The binder covers a largely helical surface on a DUF3783 domain-containing protein from an Oscillospiraceae bacterium, along with a neighbouring strand edge. It is a nanobody (VHH) of 123 residues.

Target sequence: MKSHIRTIVTPKILFYGIEPGSPKGQALAELCRAQNILWEEVPSHRLGDPLGLLAGLSGFSPSAAPWEKETPAREAMVFCGLEEKTVRQLLSKMTQQSLQVELKAVMTAHNQKWPFGALLGELEKEHLALHQK

Starting binder sequence: QVQLVESGGGLVQAGGSLRLSCAASGSISGIFRMGWYRQAPGKERELVAAIYEDGSTNYADSVKGRFTISRDNAKNTVYLQMNSLKPEDTAVYYCNFKLLYLRGGRWRDEDYWGKGTPVTVSS

The predicted pose of the binder on its target:
């Protein structure tokens, strides 16, 4: 009998643009801790790394060069390997505490190979297109 | 397209009661919060009461103990029982449903608002 060896995704949330020591960062960390959700802030020097690497997937390597493109300013959350029900509950509790993060994306098989900064850029473009009036 | 329709407003004497209702038309899913806001002339819209999909509630301090929010999920309807009404409760009351859903790899929220139902509390 052959066993299947597969990449294990440790469920986590990647935050961007939210200072961990700030009141908002501490409140978000407490919500994650209360739900037993792993989380980390992605520092600007890792924006060149693939999303899959930051999420803990095997088969990805760190960027060979620092991220030199424009750095988006908008706060973001990227949900990696989390069940929809779990994310829904977290987002509901964020709303109850008046915690708002405008860019909220899910890691997919397609976008996990993108540099994190490229994902943020796409989210920002989409956000602007939806909210320009 | 979801439409929200409020009813139950009107003129009432101080100390009286009113029951507001708000129903959503059409098929709707993803509601995680139903709520009531109010806006008096010259003031900003303020939250009065909210009920979340897990059953938890939140009330403005000014209405605690006097107002009760409840819902009927089968009818996509939210209610506000307003007791011991005061002249300062005079406002247009707005129903709000917040939806939370996943689409295209993005988590999104949407607000739907009713047109408002006036409540006047005379002294």
């Amino acid at each position: 009998m052959k066993s299947h060896i597969r990449t294990i995704v440790t469920p986590k949330i990647l935050f961007y643009g939210i200072e961990p020591g700030s009141p908002k960062g501490q409140a978000l960390a407490e919500l994650c801790r209360a739900q037993n959700i792993l989380w980390e802030e992605v520092p600007s020097h890792r924006l060149g790394d693939p999303l899959g690497l930051l999420a803990g997937l095997s088969g990805f390597s760190p960027s060979a060069a620092p991220w030199e493109k424009e750095t988006p300013a908008r706060e973001a959350m990227v949900f990696c390997g989390l069940e929809e029900k779990t994310v829904r509950q977290l987002l509901s509790k964020m709303t109850q505490q008046s915690l708002q993060v405008e860019l909220k994306a899910v890691m997919t098989a397609h976008n996990q190979k993108w540099p994190f900064g490229a994902l943020l850029g796409e989210l920002e473009k989409e956000h602007l297109a939806l909210h320009q009036k | 397209q979801v439409q929200l329709v409020e009813s139950g407003g009107g003129l009432v004497q101080a100390g009286g009661s009113l029951r507001l209702s708000c129903a959503a038309s059409g098929s709707i899913s993803g509601i995680f919060r139903m709520g009531w806001y109010r806006q008096a002339p010259g003031k900003e819209r303020e939250l009065v009461a909210a009920i979340y999909e897990d059953g938890s509630t939140n009330y403005a301090d000014s209405v605690k103990g006097r107002f009760t929010i409840s819902r009927d999920n089968a009818k996509n309807t939210v209610y506000l029982q307003m007791n011991s009404l005061k002249p300062e409760d005079t406002a247009v009351y707005y129903c709000n449903f917040k939806l939370l859903y996943l689409r295209g790899g993005r988590w999104r929220d949407e607000d739907y608002w009713g047109k408002g139902t006036p409540v006047t509390v005379s002294s």

Residues are numbered sequentially along each chain, without an antibody numbering scheme. Every structure and binding effect described here is a computational prediction, not a measurement.

At the start, the binder's CDR1 and CDR2 loops meet the target helix carrying R88, S92, T95 and Q96. CDR3 reaches from that helix to the strand at K104 to V106, and on to a second helix at L123 and E126. Each design makes one substitution in the parent, meaning the best design so far, and is compared with it.

## Design 1: position 109

Q: Would D109->L, in CDR3, make the binder better?

A: Probably, yes. The binder's D109 only grazes target Q100, and leucine only grazes target T95. Elsewhere, binder R106 stops resting against target E126. Shedding a charge with no partner on the target may help, but the contacts do not explain the gain. This design becomes the parent.

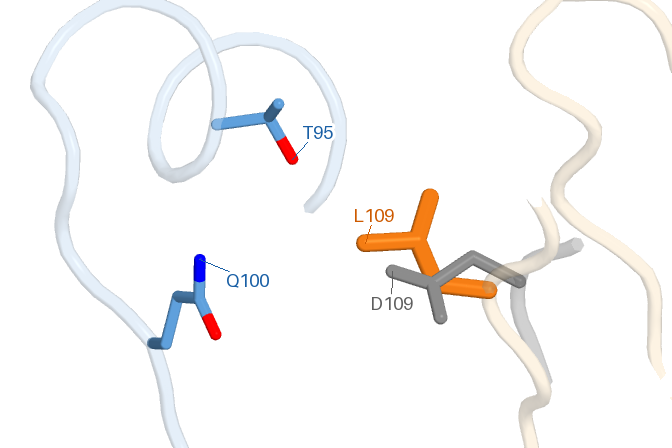
D109->L near target T95 and Q100, with the old side chain gray, the new one orange and target residues blue. Only one of the repeated predictions is pictured each time, with dashes for its possible hydrogen bonds; some don't hold up in repeat predictions, and the text doesn't count them.

## Design 2: position 32

Q: After F32->Y, in CDR1, how well does this binder bind?

A: Probably far less well than before. The parent's F32 lies against target S92 and T95, while the tyrosine version has no reliable modelled placement. Tyrosine adds only a hydroxyl, so there may be little room beyond the ring's tip. The parent keeps F32.

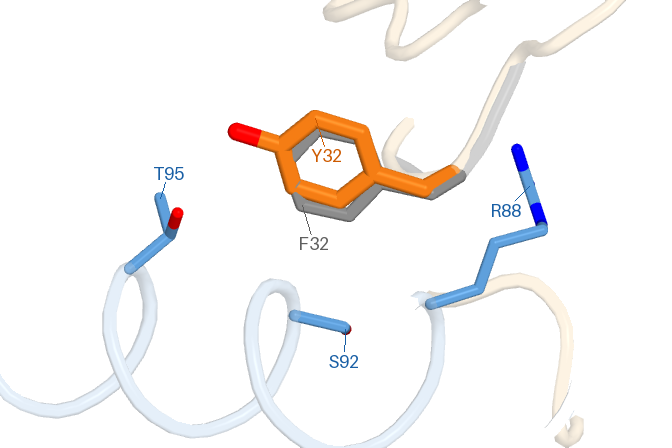
F32->Y laid onto the parent's pose, with target R88, S92 and T95.

## Design 3: position 52

Q: Would you expect Y52->L, in CDR2, to loosen this binder's hold on the target?

A: Yes, the predicted hold loosens greatly. The binder's Y52 rests against target Q96, and with leucine the complex cannot be modelled with confidence. A shorter, branched side chain may be a poor replacement for a flat ring on this helix. The substitution is dropped.

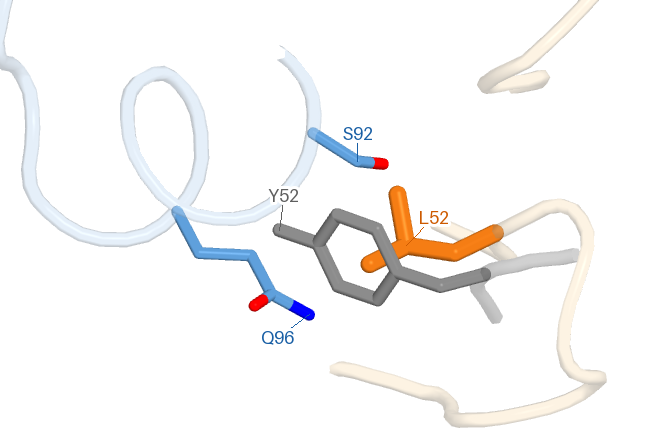
Y52->L beside target S92 and Q96.

## Design 4: position 101

Q: Does Y101->E, in CDR3, make this binder a better binder?

A: No, it is predicted to be a much worse one. The binder's Y101 only brushes target R88. Glutamate could in principle pair with that arginine, yet no dependable binding arrangement emerges. So faint a contact does not explain the loss; tyrosine may help shape the loop. Y101 stays.

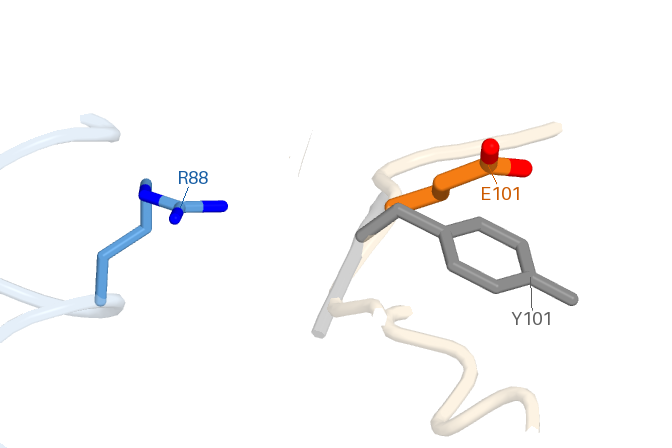
Y101->E near target R88.

## Design 5: position 32

Q: Before I order F32->K, in CDR1, does it hurt binding to the target?

A: Yes, predicted binding suffers badly. The ring that lies against target S92 and T95 is gone, and the binder's placement becomes uncertain. Lysine is long and brings a positive charge near target R88, either of which may be unwelcome. The parent is unchanged.

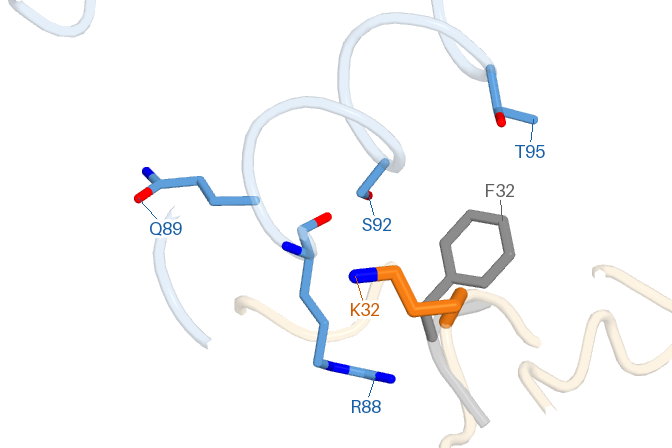
F32->K laid onto the parent's pose, with target R88, Q89, S92 and T95.

## Design 6: position 105

Q: Would G105->K, in CDR3, make the binder better?

A: Probably not; it looks far worse. The binder's G105 makes a backbone-to-backbone hydrogen bond with target V106, and the lysine version finds no convincing fit. Glycine allows backbone angles and close approaches that other residues resist, which this strand pairing may require. G105 is kept.

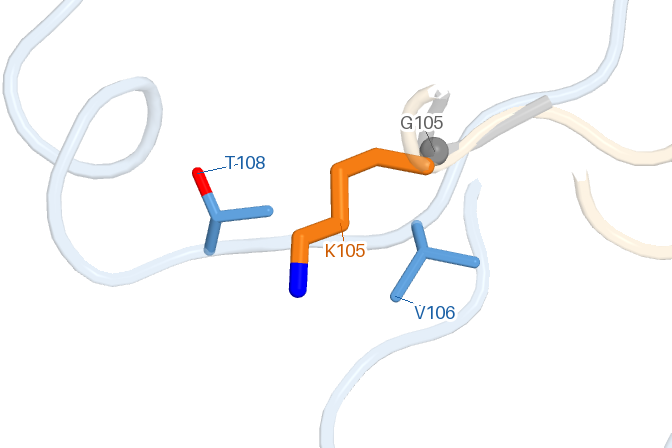
G105->K beside target V106 and T108.

## Design 7: position 52

Q: After Y52->R, in CDR2, how well does this binder bind?

A: Probably much less well than before. Arginine replaces the ring resting on target Q96, and no trustworthy complex results. Since leucine also fares poorly, charge alone is an unlikely explanation, and the common cause may be loss of the aromatic ring. The parent retains Y52.

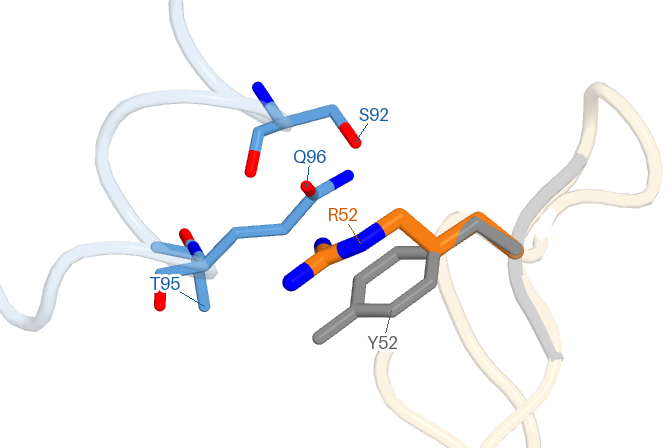
Y52->R laid onto the parent's pose, with target S92, T95 and Q96.

## Design 8: position 56

Q: Would you expect S56->R, in CDR2, to loosen this binder's hold on the target?

A: Yes, the modelled hold is much looser. The binder's S56 has no consistent target contact, yet with arginine the binding position is unresolved. No lost contact accounts for this, though a bulky positive side chain near target K93 could be unfavorable. S56 remains.

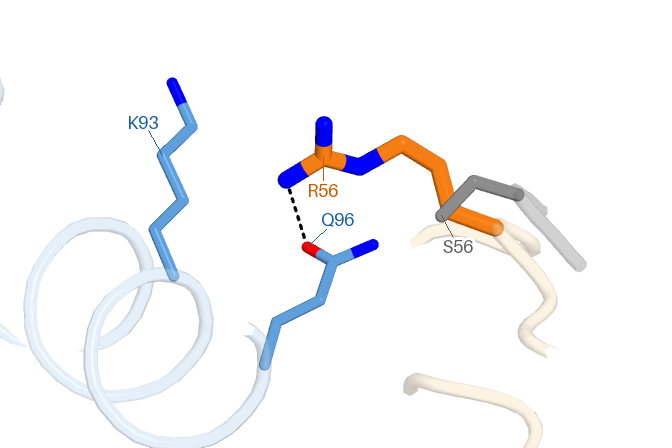
S56->R near target K93 and Q96.

## Design 9: position 98

Q: Does K98->N, in CDR3, make this binder a better binder?

A: No, the prediction is for a far worse one. The binder's K98 leans against target T95, and the asparagine version cannot be placed reliably. Asparagine may be too short to reach, or lysine may support the base of CDR3. The substitution is not carried forward.

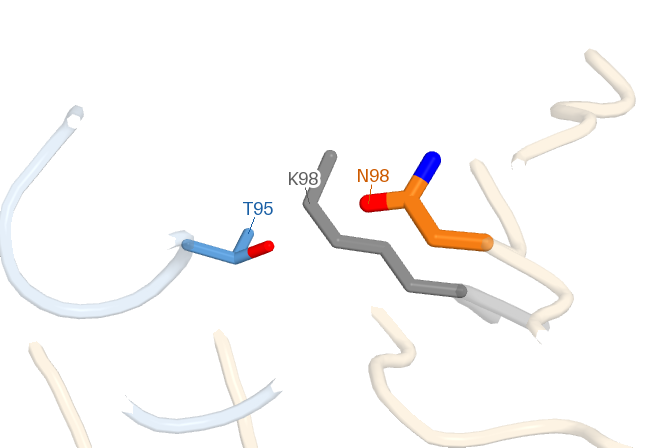
K98->N beside target T95.

## Design 10: position 31

Q: Before I order I31->P, in CDR1, does it hurt binding to the target?

A: Yes, binding is expected to suffer. The binder's I31 skims target R88, whereas proline makes no lasting contact. Binder F32 gains contact with target L91 and binder S56 hydrogen bonds to target Q96, but binder K98 leaves target T95. These shifts suggest that replacing isoleucine disturbs how the loops sit. The parent keeps I31.

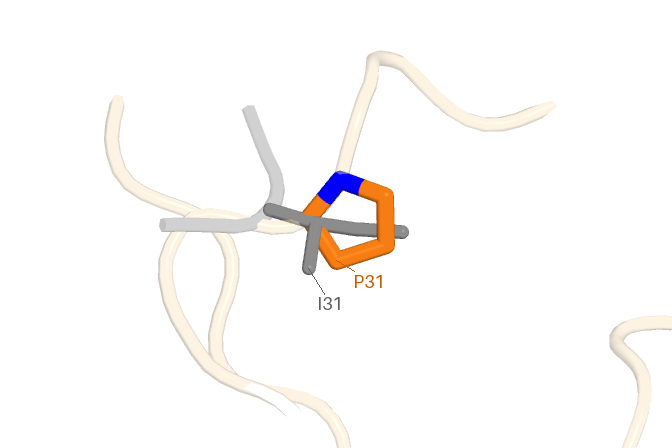
I31->P, with no target residue close enough to be drawn.

## Design 11: position 32

Q: Would F32->N, in CDR1, make the binder better?

A: Probably, yes. Where phenylalanine simply lies against target S92 and T95, asparagine hydrogen bonds to both. The binder's CDR2 also gains hydrogen bonds, from E53 to target S92 and from D54 to target Q96, although binder K98 loses its contact with target T95.

A compact amide seems to suit these hydroxyl-bearing residues and may let the neighbouring loop settle closer. Tyrosine and lysine can also form hydrogen bonds, but may be too long to do so here. This design, carrying L109 and N32, is the new parent.

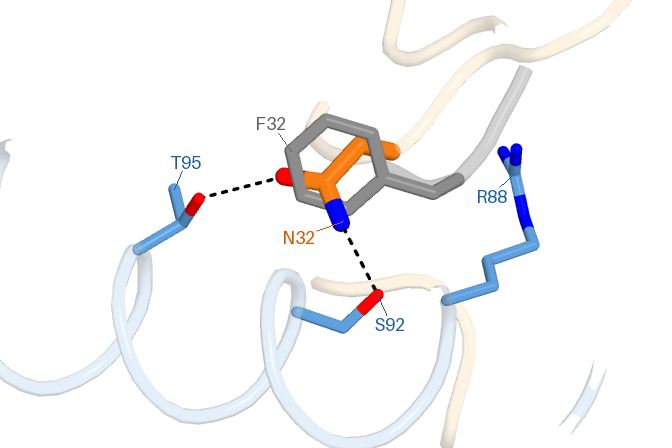
F32->N beside target R88, S92 and T95.

## Design 12: position 33

Q: After R33->S, in CDR1, how well does this binder bind?

A: Probably better than before. Arginine and serine alike make only glancing contact with target T95. The change appears elsewhere, as binder D54 forms a salt bridge with target K93. Removing a large positive side chain may free that aspartate to pair with the target. S33 joins L109 and N32 in the parent.

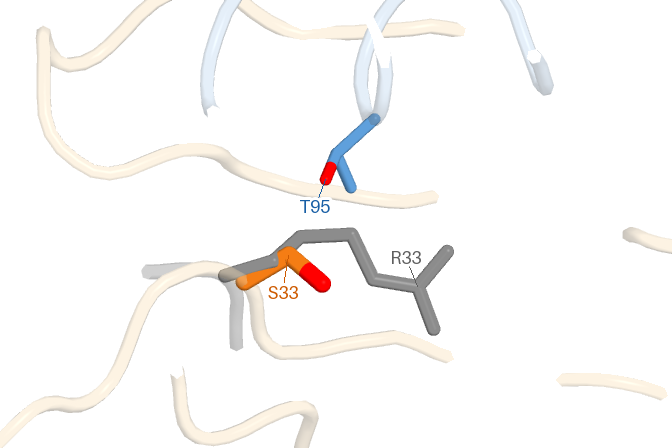
R33->S near target T95.

## Design 13: position 100

Q: Would you expect L100->V, in CDR3, to loosen this binder's hold on the target?

A: Yes, it is predicted to loosen. Valine keeps the backbone hydrogen bond to target R88 and the contact with target L91, but loses leucine's packing against R88. Binder N32 shifts its packing from target T95 to S92, and binder E53 loses its hydrogen bond to S92. Leucine's extra reach probably fills this spot better, and L100 stays.

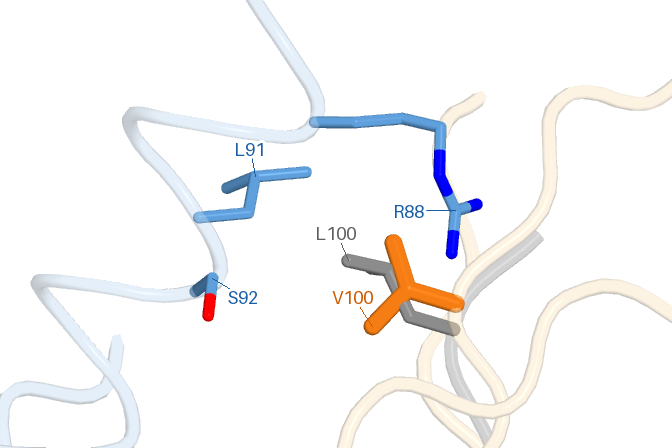
L100->V beside target R88, L91 and S92.

## Design 14: position 31

Q: Does I31->E, in CDR1, make this binder a better binder?

A: No, a worse one by prediction. Glutamate touches the target more than isoleucine does, resting against R88 and hydrogen bonding to S92. However, binder G30 loses its backbone hydrogen bond to target R88, and binder N32 loses its bonds to target S92 and T95. Taken with the proline result, this suggests that isoleucine helps position its neighbours. The parent is unchanged.

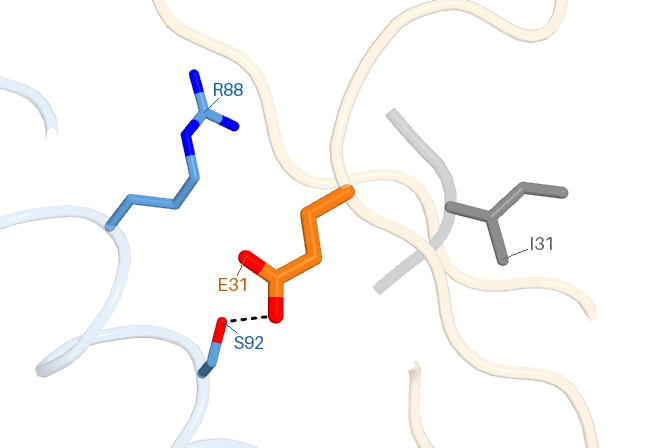
I31->E beside target R88 and S92.

## Design 15: position 52

Q: Before I order Y52->R, this time in the parent carrying N32 and S33, does it hurt binding to the target?

A: Yes, computed binding suffers severely. The binder's Y52 now spans target T95 and Q96, while arginine keeps only Q96. Binder N32 loses both its hydrogen bond and its packing with target T95, and binder E53 loses its bond to target S92. The ring appears to brace the surrounding polar contacts, so Y52 is kept.

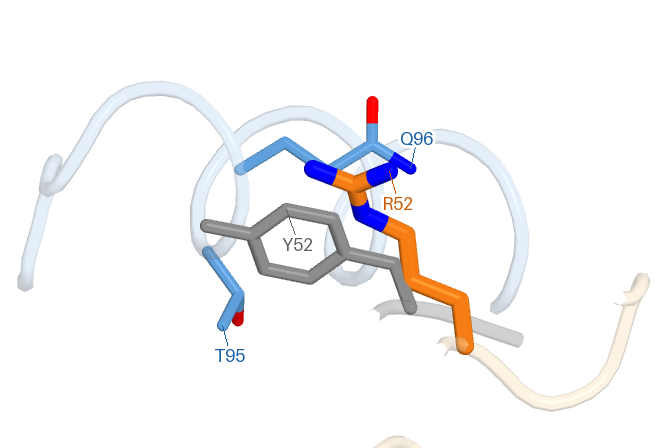
Y52->R beside target T95 and Q96.

## Design 16: position 54

Q: Would D54->K, in CDR2, make the binder better?

A: Probably not; it looks much worse. The binder's D54 forms a salt bridge with target K93 and a hydrogen bond with target Q96. Lysine gives up both and merely brushes target Q89, plausibly because K93 repels it. Binder Y52 also loses contact with target T95, and binder R108 with target L130. The substitution is discarded.

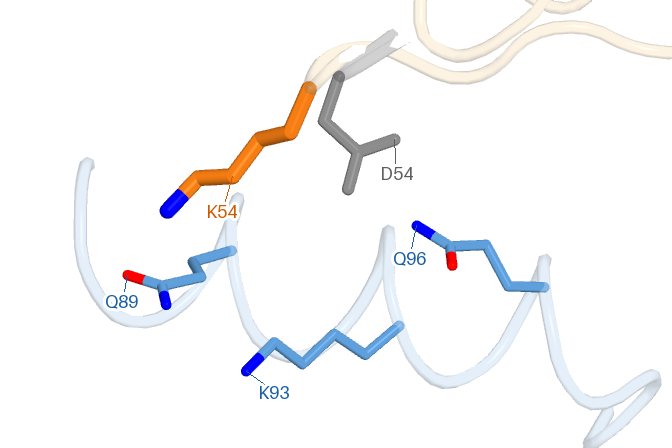
D54->K near target Q89, K93 and Q96.

## What the predictions favor

The best design overall is design 12, which carries F32->N, R33->S and D109->L. It is predicted to bind far better than the starting binder, and its interface is modelled with confidence.

Final binder sequence: QVQLVESGGGLVQAGGSLRLSCAASGSISGINSMGWYRQAPGKERELVAAIYEDGSTNYADSVKGRFTISRDNAKNTVYLQMNSLKPEDTAVYYCNFKLLYLRGGRWRLEDYWGKGTPVTVSS

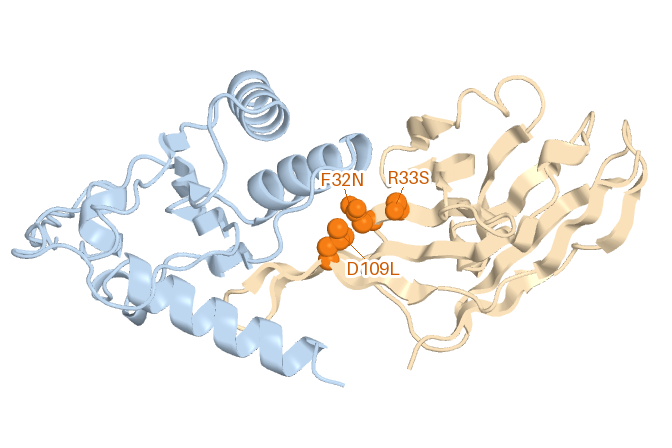
The whole final complex, with the target pale blue, the binder pale orange and the side chains that differ from the start as orange spheres.

Along the target helix from R88 to Q96, the predictions favor well-fitted polar and acidic partners. The binder's compact N32 hydrogen bonds to target S92 and T95, while its E53 and D54 pair with target R88 and K93. An aromatic ring at binder position 52 covers target T95 and Q96. Binder K98 also touches T95 in the final model, and leucine at binder position 100 fits against target R88 and L91.

In CDR3, the binder's W107 nestles among target F79, E84, V87, R88, L91 and K104. Binder G105 and W107 pair by their backbones with the target strand, and binder R106 and R108 form salt bridges with target E126. Of these residues only G105 is varied here, so the case for the others rests on modelled contacts alone.

The predictions disfavor new positive charges at binder positions 32, 52, 54 and 56, a bulky residue in place of G105, and shorter side chains at 98 and 100. They also favor keeping the binder's I31 and Y101, with serine at 33 and leucine at 109, although all of these touch the target only lightly. A new contact is worth little if it displaces the hydrogen bonds around it.